User: The target is a DUF6922 domain-containing protein from Chloroflexota.

Target sequence: MSKLTNREREATTAAGIPRRLAACFQEYDLEQLDPEEHSDLILERTLAYGDRRALRWLWQRYRRDRVRAWVKRDGLRRLPWRRYTLWCVLLDLPRASHPRDEEQRIWPH

Starting binder: DAEEFIEKIVELIKEADEELADDEELAERISEIINLAMDLGEDFGLDFSGVDFDDAAEELDSEEARRLFREYIRRRRQ

Predicted starting complex, target first:
């Protein structure tokens, strides 16, 4: 049996993912997620729903430039609009125009 | 730098104020903007202790946005 304390087991999975992220991944087994193999899923869920500690880990694990690249590539399609626009402003990205946006009637923005 | 980050916060709040008519929805959005942006700035090593938040609030067009901005900044500093 592992000699990990309760604090250490509560801290991270074997792959190093903070167990606090479980709330963002309720339909998945967090122990089976790998930060490199499942990076798109982890980025999507954490940027959309993560709390401060989850986001802090995200910045540390992937760094600003990799997260920024993901938001540029997939953020419009994967993130809620208000989160996408927030991250674009904060990460110095030009915001894509909302596809087929009929003025602003579809979105509050 | 920290003041540039505050300008981003002001920009986001101005957009929310223009788009959201419901006071509770606006307050929720402003809280979200301030908390996520300042958390990010602090995690990136920015120091907001020297920022003049009252001056930043004056950039906002509506009295309600100014009031909410000041209130949520005050709550974070507690």
């Amino acid at each position: 049996m592992s000699k990990l304390t309760n604090r250490e087991r509560e801290a991270t999975t074997a792959a190093g993912i903070p167990r606090r992220l479980a709330a963002c991944f309720q339909e998945y087994d967090l122990e089976q997620l790998d930060p490199e193999e499942h990076s798109d899923l982890i980025l999507e869920r954490t940027l959309a729903y993560g709390d401060r500690r989850a986001l802090r880990w995200l910045w540390q694990r992937y760094r600003r430039d990799r997260v920024r690249a993901w938001v540029k590539r997939d953020g419009l399609r994967r993130l809620p609009w208000r989160r996408y626009t927030l991250w674009c402003v904060l990460l110095d990205l030009p915001r894509a125009s909302h596809p087929r946006d009929e003025e602003q009637r579809i979105w509050p923005h | 730098d920290a003041e540039e980050f505050i300008e981003k916060i002001v920009e986001l709040i101005k957009e929310a104020d223009e788009e959201l008519a419901d006071d509770e929805e606006l307050a929720e959005r402003i809280s979200e903007i301030i908390n996520l942006a300042m958390d990010l700035g602090e995690d990136f090593g920015l120091d907001f202790s020297g920022v003049d938040f009252d001056d930043a609030a004056e950039e906002l067009d509506s009295e309600e946005a100014r009031r909410l901005f000041r209130e949520y900044i005050r709550r974070r500093r507690q």

Expert: Every structure and binding effect described here is a computed prediction, not a measurement.

User: With leucine in place of the binder's Glu32, how well does it bind?

Expert: Far less well, the predictions say, so the starting design stays. Glu32, in helix 2, forms a salt bridge with the target's Arg83, which leucine only grazes. The target's Arg82 also trades binder Glu25 for Glu19 as its partner. Losing the Arg83 pairing may contribute, but the contacts don't fully explain so large a drop.

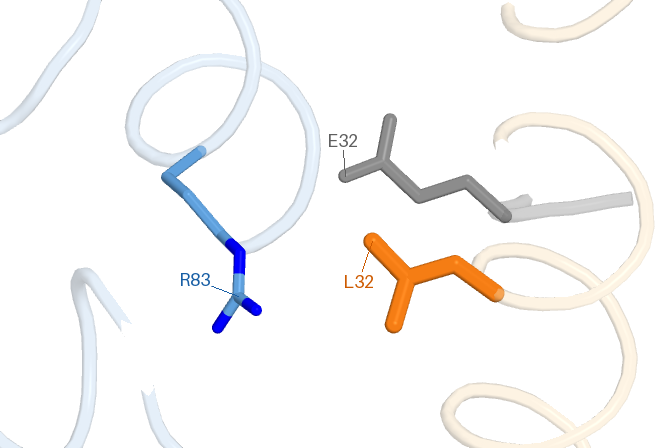
Leucine replacing Glu32 near target Arg83, with the old side chain gray, the new one orange and the target's residues blue. The close-ups each come from a single predicted structure, whose polar contacts are dashed; the text goes by what most predictions agree on, which may be fewer bonds.

User: Is aspartate in place of Glu25 likely to strengthen binding?

Expert: No, it is predicted to be neutral and isn't kept. Both acids reach from helix 2 to form a salt bridge with the target's Arg82, so the shorter side chain apparently serves equally well.

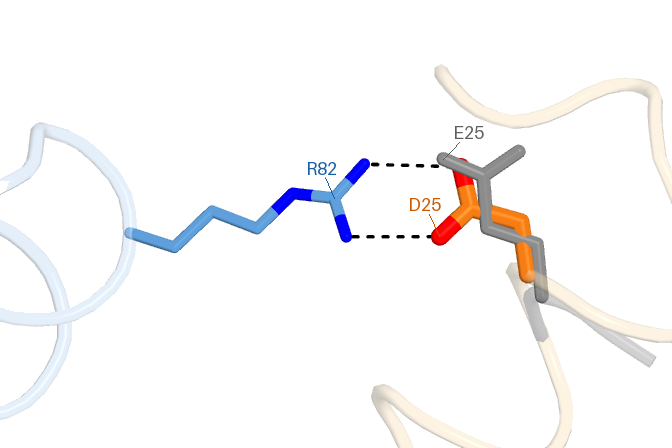
Aspartate replacing Glu25, with target Arg82.

User: Say we put threonine in place of Leu36. Gain, loss or no real change?

Expert: A predicted gain, making this the best design so far. In helix 2, leucine lies against the target's Leu55 and Leu86, whereas threonine meets Leu86 and Trp87. Elsewhere, binder Glu11 picks up target Val89, and binder Phe44 leaves target Arg64. A smaller, branched side chain may let the helix settle better on this hydrophobic patch.

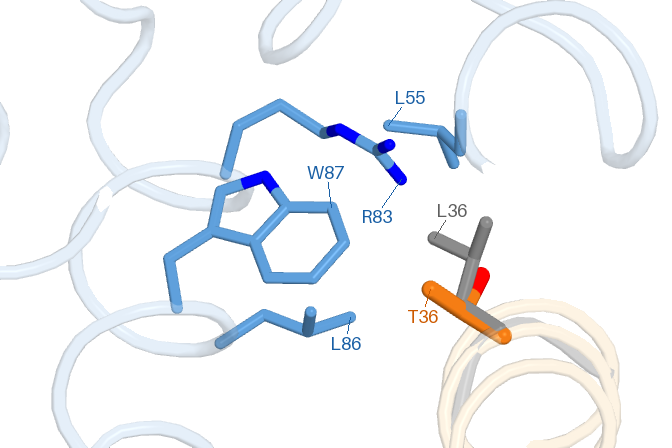
Threonine replacing Leu36, with target Leu55, Arg83, Leu86 and Trp87.

User: Does leucine in place of Asp43 compromise binding relative to the best design so far?

Expert: No, the computed binding is about the same, and it isn't adopted here. This helix 2 aspartate pairs with the target's Arg52 and Arg56. Leucine instead rests against Arg56, Trp59 and Gln60, while binder Glu42 also loses its salt bridge to Arg52. The new packing seems to offset the lost charge pairs.

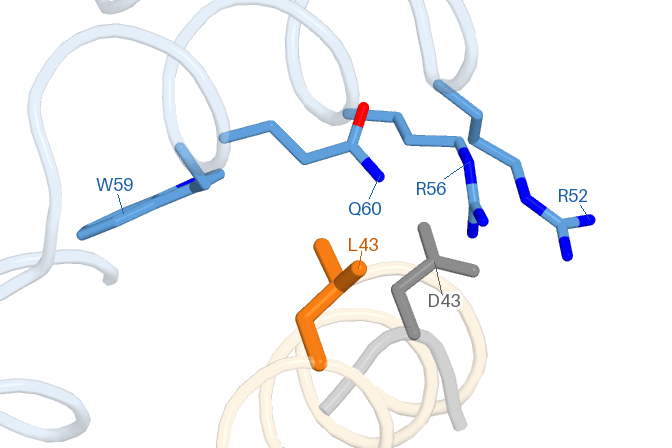
Leucine replacing Asp43, with target Arg52, Arg56, Trp59 and Gln60.

User: Does binding get worse or better with isoleucine in place of Ala37, leucine in place of Asp43 and threonine in place of Tyr72?

Expert: Better, by prediction, and all three carry forward. Ala37, in helix 2, contacts the target's Leu90, while isoleucine only brushes Leu86 and Leu90. Leu43 again trades salt bridges for packing, here on target Arg56 and Gln60, and binder Leu40 shifts from target Leu90 to Trp87. Position 72, in helix 4, has no lasting target contact either way. Leu43 alone is neutral, so the gain presumably involves the other replacements or the combination.

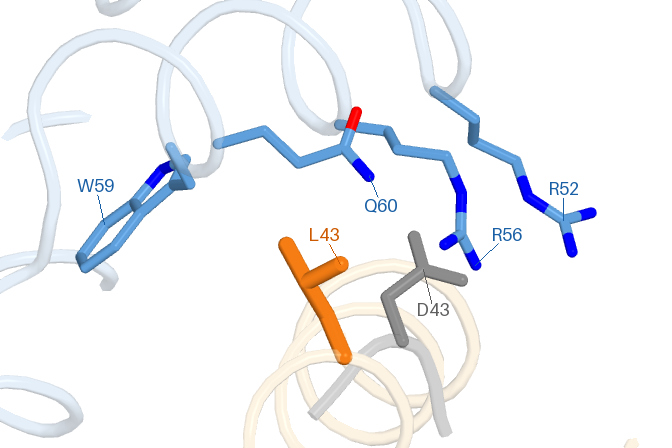
Leucine replacing Asp43, shown beside target Arg52, Arg56, Trp59 and Gln60.

User: With tryptophan in place of Arg29, how well does the binder bind?

Expert: About as well as before in the model, so arginine stays. From helix 2, it lies along the target's Arg82 and hydrogen bonds to that residue's backbone. Tryptophan gives up the bond but covers both Arg82 and Leu86, and avoids the like charge, apparently an even exchange.

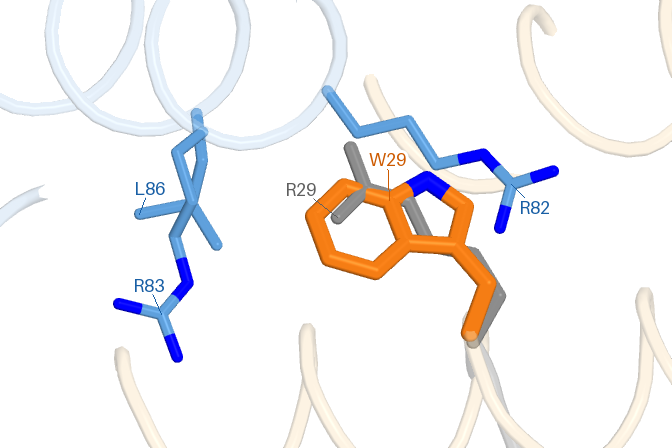
Tryptophan replacing Arg29, with target Arg82, Arg83 and Leu86.

User: Is tyrosine in place of Phe44 likely to strengthen binding?

Expert: No, the prediction is neutral, and it isn't kept. Phenylalanine, in helix 2, sits against the target's Trp59. Tyrosine keeps that contact, also lies against Arg64, and hydrogen bonds to Trp59 and the Arg64 backbone. These bonds may only repay the cost of taking a hydroxyl out of water.

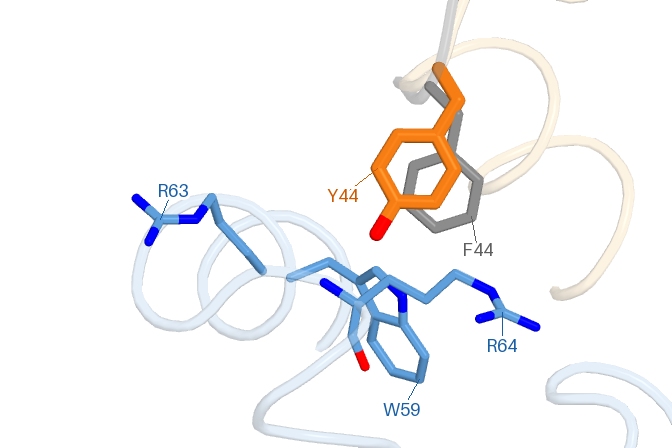
Tyrosine replacing Phe44, with target Trp59, Arg63 and Arg64.

User: Say we put tryptophan in place of Glu4 and glutamate in place of both Phe5 and Phe44. Gain, loss or no real change?

Expert: A computed gain, and this becomes the best design so far. In helix 1, position 4 makes no stable target contact before or after, and position 5 gives up its contact with target Leu90. Glu44 still lies against the target's Trp59, hydrogen bonds to it, and adds packing and a salt bridge with Arg64. Binder Lys8 gains a hydrogen bond to the target's Leu90 backbone. The new charge pair is a plausible cause, but no replacement is tested alone.

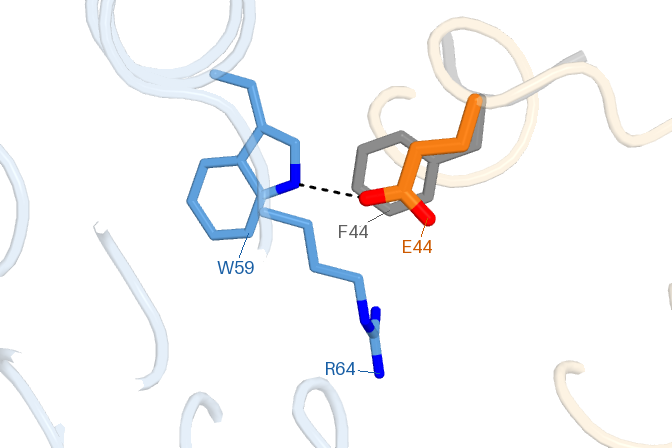
Glutamate replacing Phe44, with target Trp59 and Arg64.

User: Do serine in place of Asp1, isoleucine in place of Leu20 and alanine in place of Glu32 compromise binding?

Expert: No, predicted binding matches the best design so far, which stays. Position 1 has no settled target contact, and isoleucine, in a loop, leans on the target's Arg82 just as leucine does. Alanine loses Glu32's contacts with target Arg83 and Leu86. That salt bridge thus looks dispensable here, suggesting the earlier drop with leucine involves more than lost charge.

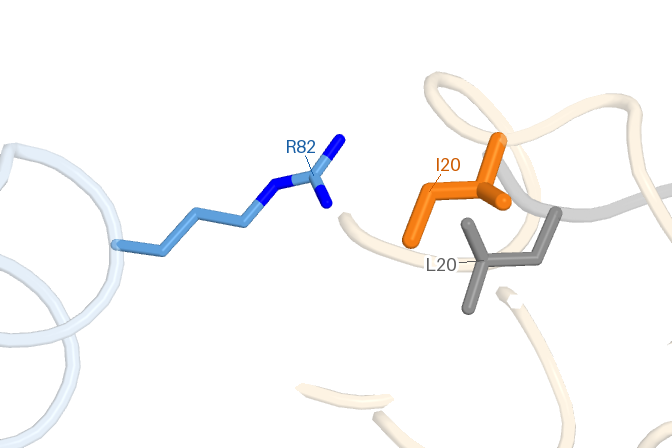
Isoleucine replacing Leu20, with target Arg82.

User: Does binding get worse or better with arginine in place of both Asn35 and Asp39, and lysine in place of Leu43?

Expert: Much worse, by prediction, so none is kept. No reliable bound arrangement emerges. Before the change, Asn35 touches the target's Arg52, Asp39 forms a salt bridge with it, and Leu43 covers Arg56, Trp59 and Gln60. Three new positive charges on helix 2 are probably repelled by these arginines.

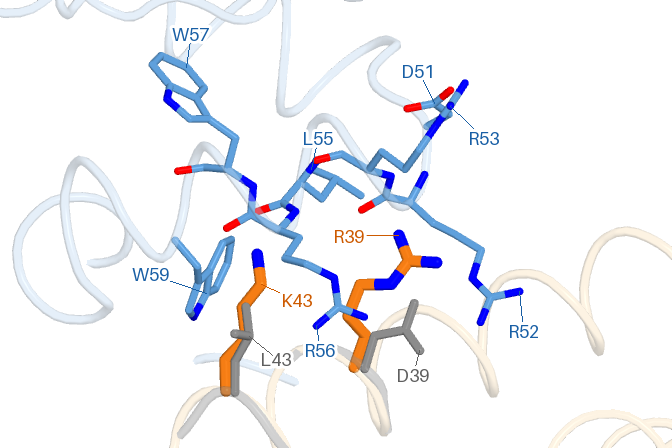
Lysine replacing Leu43 and arginine replacing Asp39, overlaid near target Arg52, Arg56 and Trp59.

User: With alanine in place of Leu12, glutamine in place of Glu15 and glutamate in place of Ile37, how well does it bind?

Expert: Far less well in the calculation, which cannot place the binder with confidence, so these are dropped. In helix 1, Leu12 contacts the target's Leu86 and Val89, and Glu15 pairs with Arg95. Ile37 meets target Leu86 and Leu90. Shrinking one hydrophobic side chain, charging another and removing a salt bridge could each contribute.

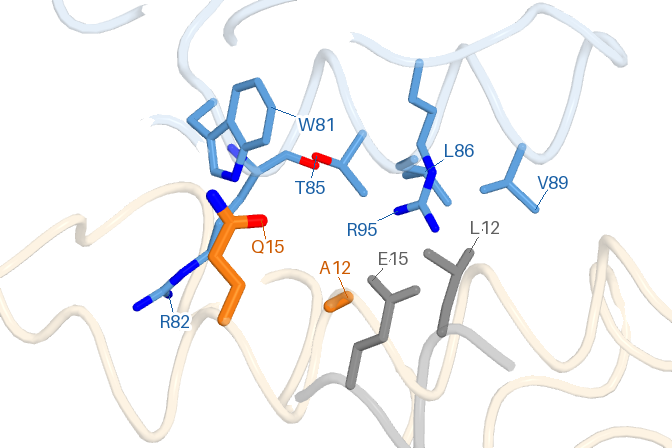
Alanine replacing Leu12 and glutamine replacing Glu15, overlaid near target Leu86, Val89 and Arg95.

User: Is valine in place of Leu40 likely to strengthen binding?

Expert: No, it is expected to be neutral, and leucine stays. From helix 2, leucine contacts the target's Trp59 and Trp87, and valine contacts Trp59 and Leu90. This nonpolar patch seems to accept either shape.

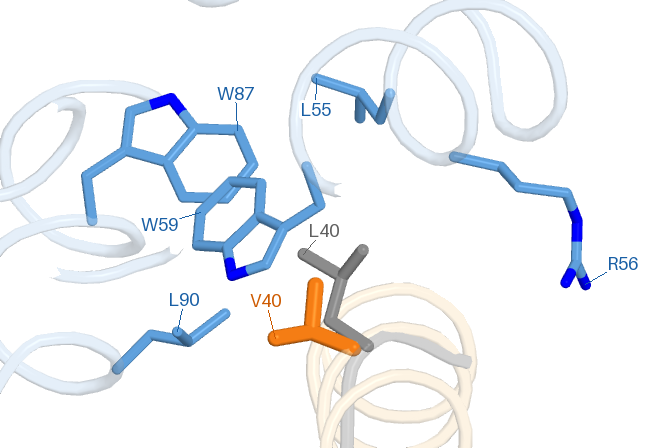
Valine replacing Leu40, with target Trp59, Trp87 and Leu90.

User: Say we put methionine in place of Leu12 and lysine in place of both Glu32 and Leu40. Gain, loss or no real change?

Expert: A large predicted loss, with no dependable model of the complex, so nothing carries forward. Lys32 would bring positive charge toward the target's Arg83, and Lys40 would put it against Trp59 and Trp87. Methionine is a milder change for the spot on target Leu86 and Val89, so the lysines are likelier causes, though neither is isolated.

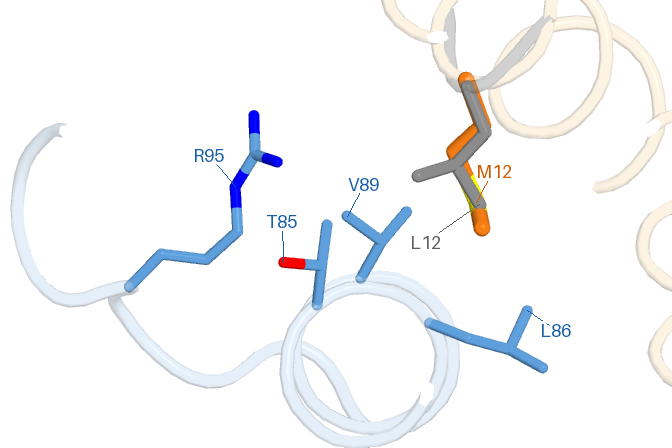
Methionine replacing Leu12, overlaid near target Thr85, Leu86, Val89 and Arg95.

User: Does leucine in place of Lys8 compromise binding?

Expert: Yes, severely in the prediction, so lysine stays. From helix 1, Lys8 lies on the target's Val89, hydrogen bonds to the Leu90 backbone and pairs with Asp92. Leucine holds no consistent contact, and the binder docks differently. Lysine's charged tip probably helps fix the binder's orientation, despite target Arg64 nearby.

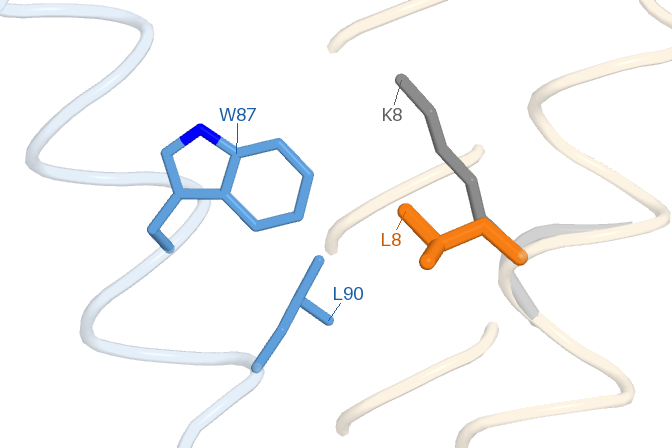
Leucine replacing Lys8, overlaid with target Trp87 and Leu90.

User: Does binding get worse or better with glutamate in place of Arg29, tyrosine in place of Leu43 and asparagine in place of Glu44?

Expert: Worse, the model indicates, and none is retained. Glu29 swaps the backbone hydrogen bond for a salt bridge with the target's Arg82, and Tyr43 touches the same residues as leucine. Asn44 hardly reaches target Trp59 and loses Arg64 altogether. That is the likeliest cause, though the replacements come together.

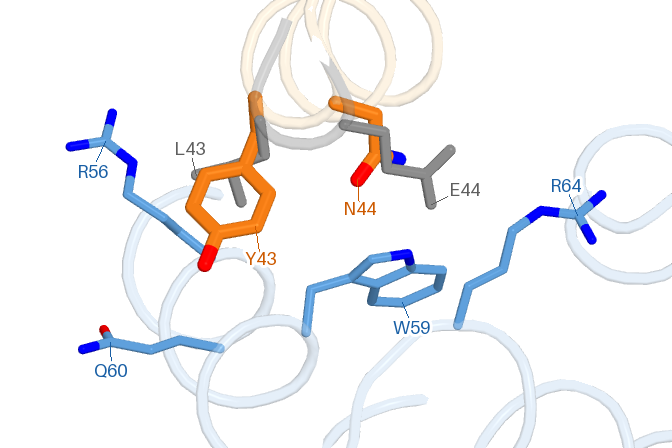
Tyrosine replacing Leu43 and asparagine replacing Glu44, with target Arg56, Trp59, Gln60 and Arg64.

User: With serine in place of Glu25, how well does it bind?

Expert: About as well, by prediction, and glutamate stays. Serine loses the salt bridge with the target's Arg82 and makes no lasting contact, so that pairing appears to add little.

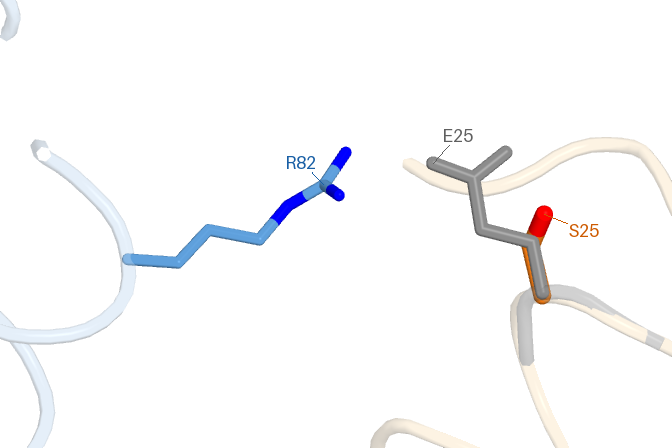
Serine replacing Glu25, with target Arg82.

User: Are arginine in place of Lys8, alanine in place of Leu20 and aspartate in place of Leu43 likely to strengthen binding?

Expert: No, they are predicted to weaken it greatly and are discarded. The binder finds no convincing position. Arginine keeps the charge but may not fit lysine's place by target Leu90 and Asp92. Alanine offers less surface to target Arg82, and aspartate less nonpolar surface to Trp59. Their shares can't be separated.

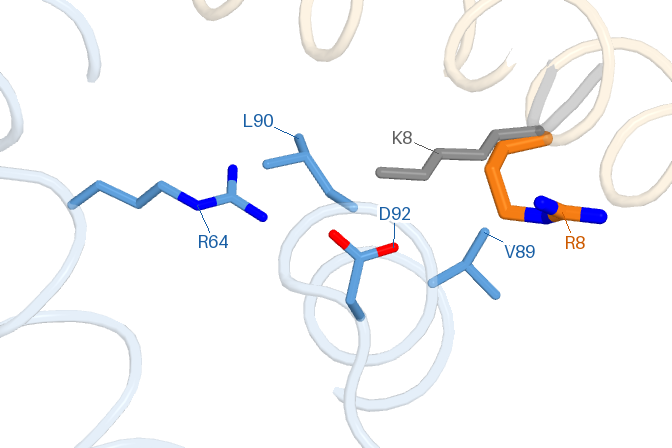
Arginine replacing Lys8, overlaid near target Arg64, Val89, Leu90 and Asp92.

User: Say we put aspartate in place of Leu43, phenylalanine in place of Glu44 and arginine in place of the binder's Glu64. Gain, loss or no real change?

Expert: A large computed loss, so these aren't kept. Asp43 pairs with the target's Arg52 but leaves Trp59 and Gln60. Phe44 keeps packing on Trp59 but loses the hydrogen bond and target Arg64. Binder position 64, in helix 4, has no stable target contact either way. The binder shifts, and its Lys8 loses the backbone hydrogen bond. Since Asp43 and Phe44 both occur in the starting design, their effect may depend on the surrounding replacements.

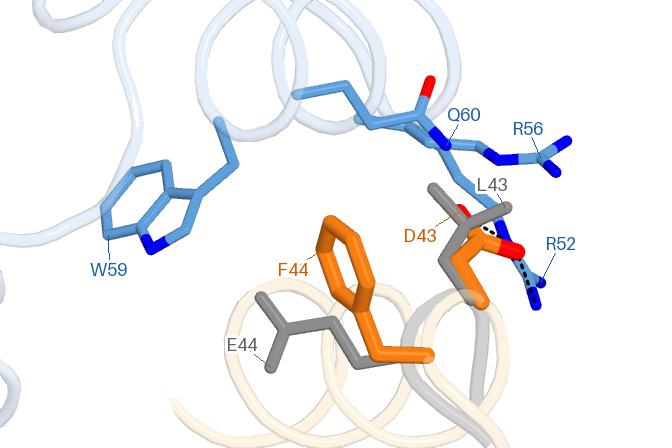
Phenylalanine replacing Glu44 and aspartate replacing Leu43, overlaid with target Arg52, Arg56, Trp59 and Gln60.

User: Which design is best overall?

Expert: The one carrying Trp4, Glu5, Thr36, Ile37, Leu43, Glu44 and Thr72. It is predicted to bind far better than the start, with a confidently modelled interface.

Its sequence: DAEWEIEKIVELIKEADEELADDEELAERISEIINTIMDLGELEGLDFSGVDFDDAAEELDSEEARRLFRETIRRRRQ

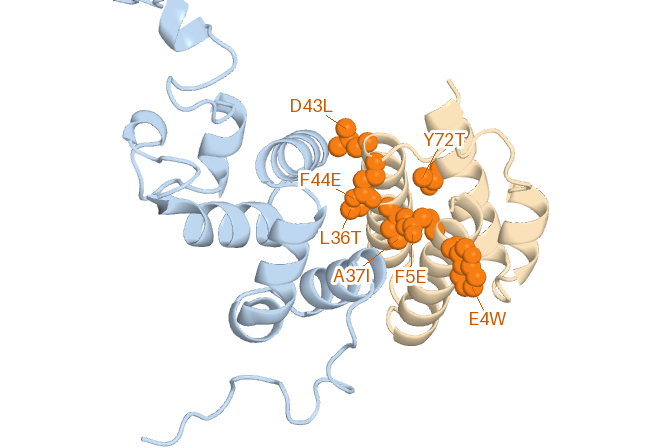
The final complex, with the target pale blue, the binder pale orange and the side chains that differ from the start as orange spheres.

User: What does this target want from a binder?

Expert: The predictions favor a largely nonpolar center ringed by matching charges. Binder Leu12, Thr36, Ile37 and leucine or valine at 40 cover the target's Trp59, Leu86, Trp87, Val89 and Leu90, with Leu43 alongside. Threonine outperforms leucine at 36. Lys8, reaching target Asp92 and the Leu90 backbone, has the clearest support as an anchor.

Binder Glu44, Asp39 and Glu15 meet the target's Arg64, Arg52 and Arg95 respectively, though evidence for them comes only from combined replacements. Binder positions 25 and 29 are more tolerant, while 32 accepts alanine in one combination but fares badly with leucine.

The predictions argue against replacing Lys8, adding positive charge opposite the target's arginines, or putting charged side chains on its hydrophobic patch.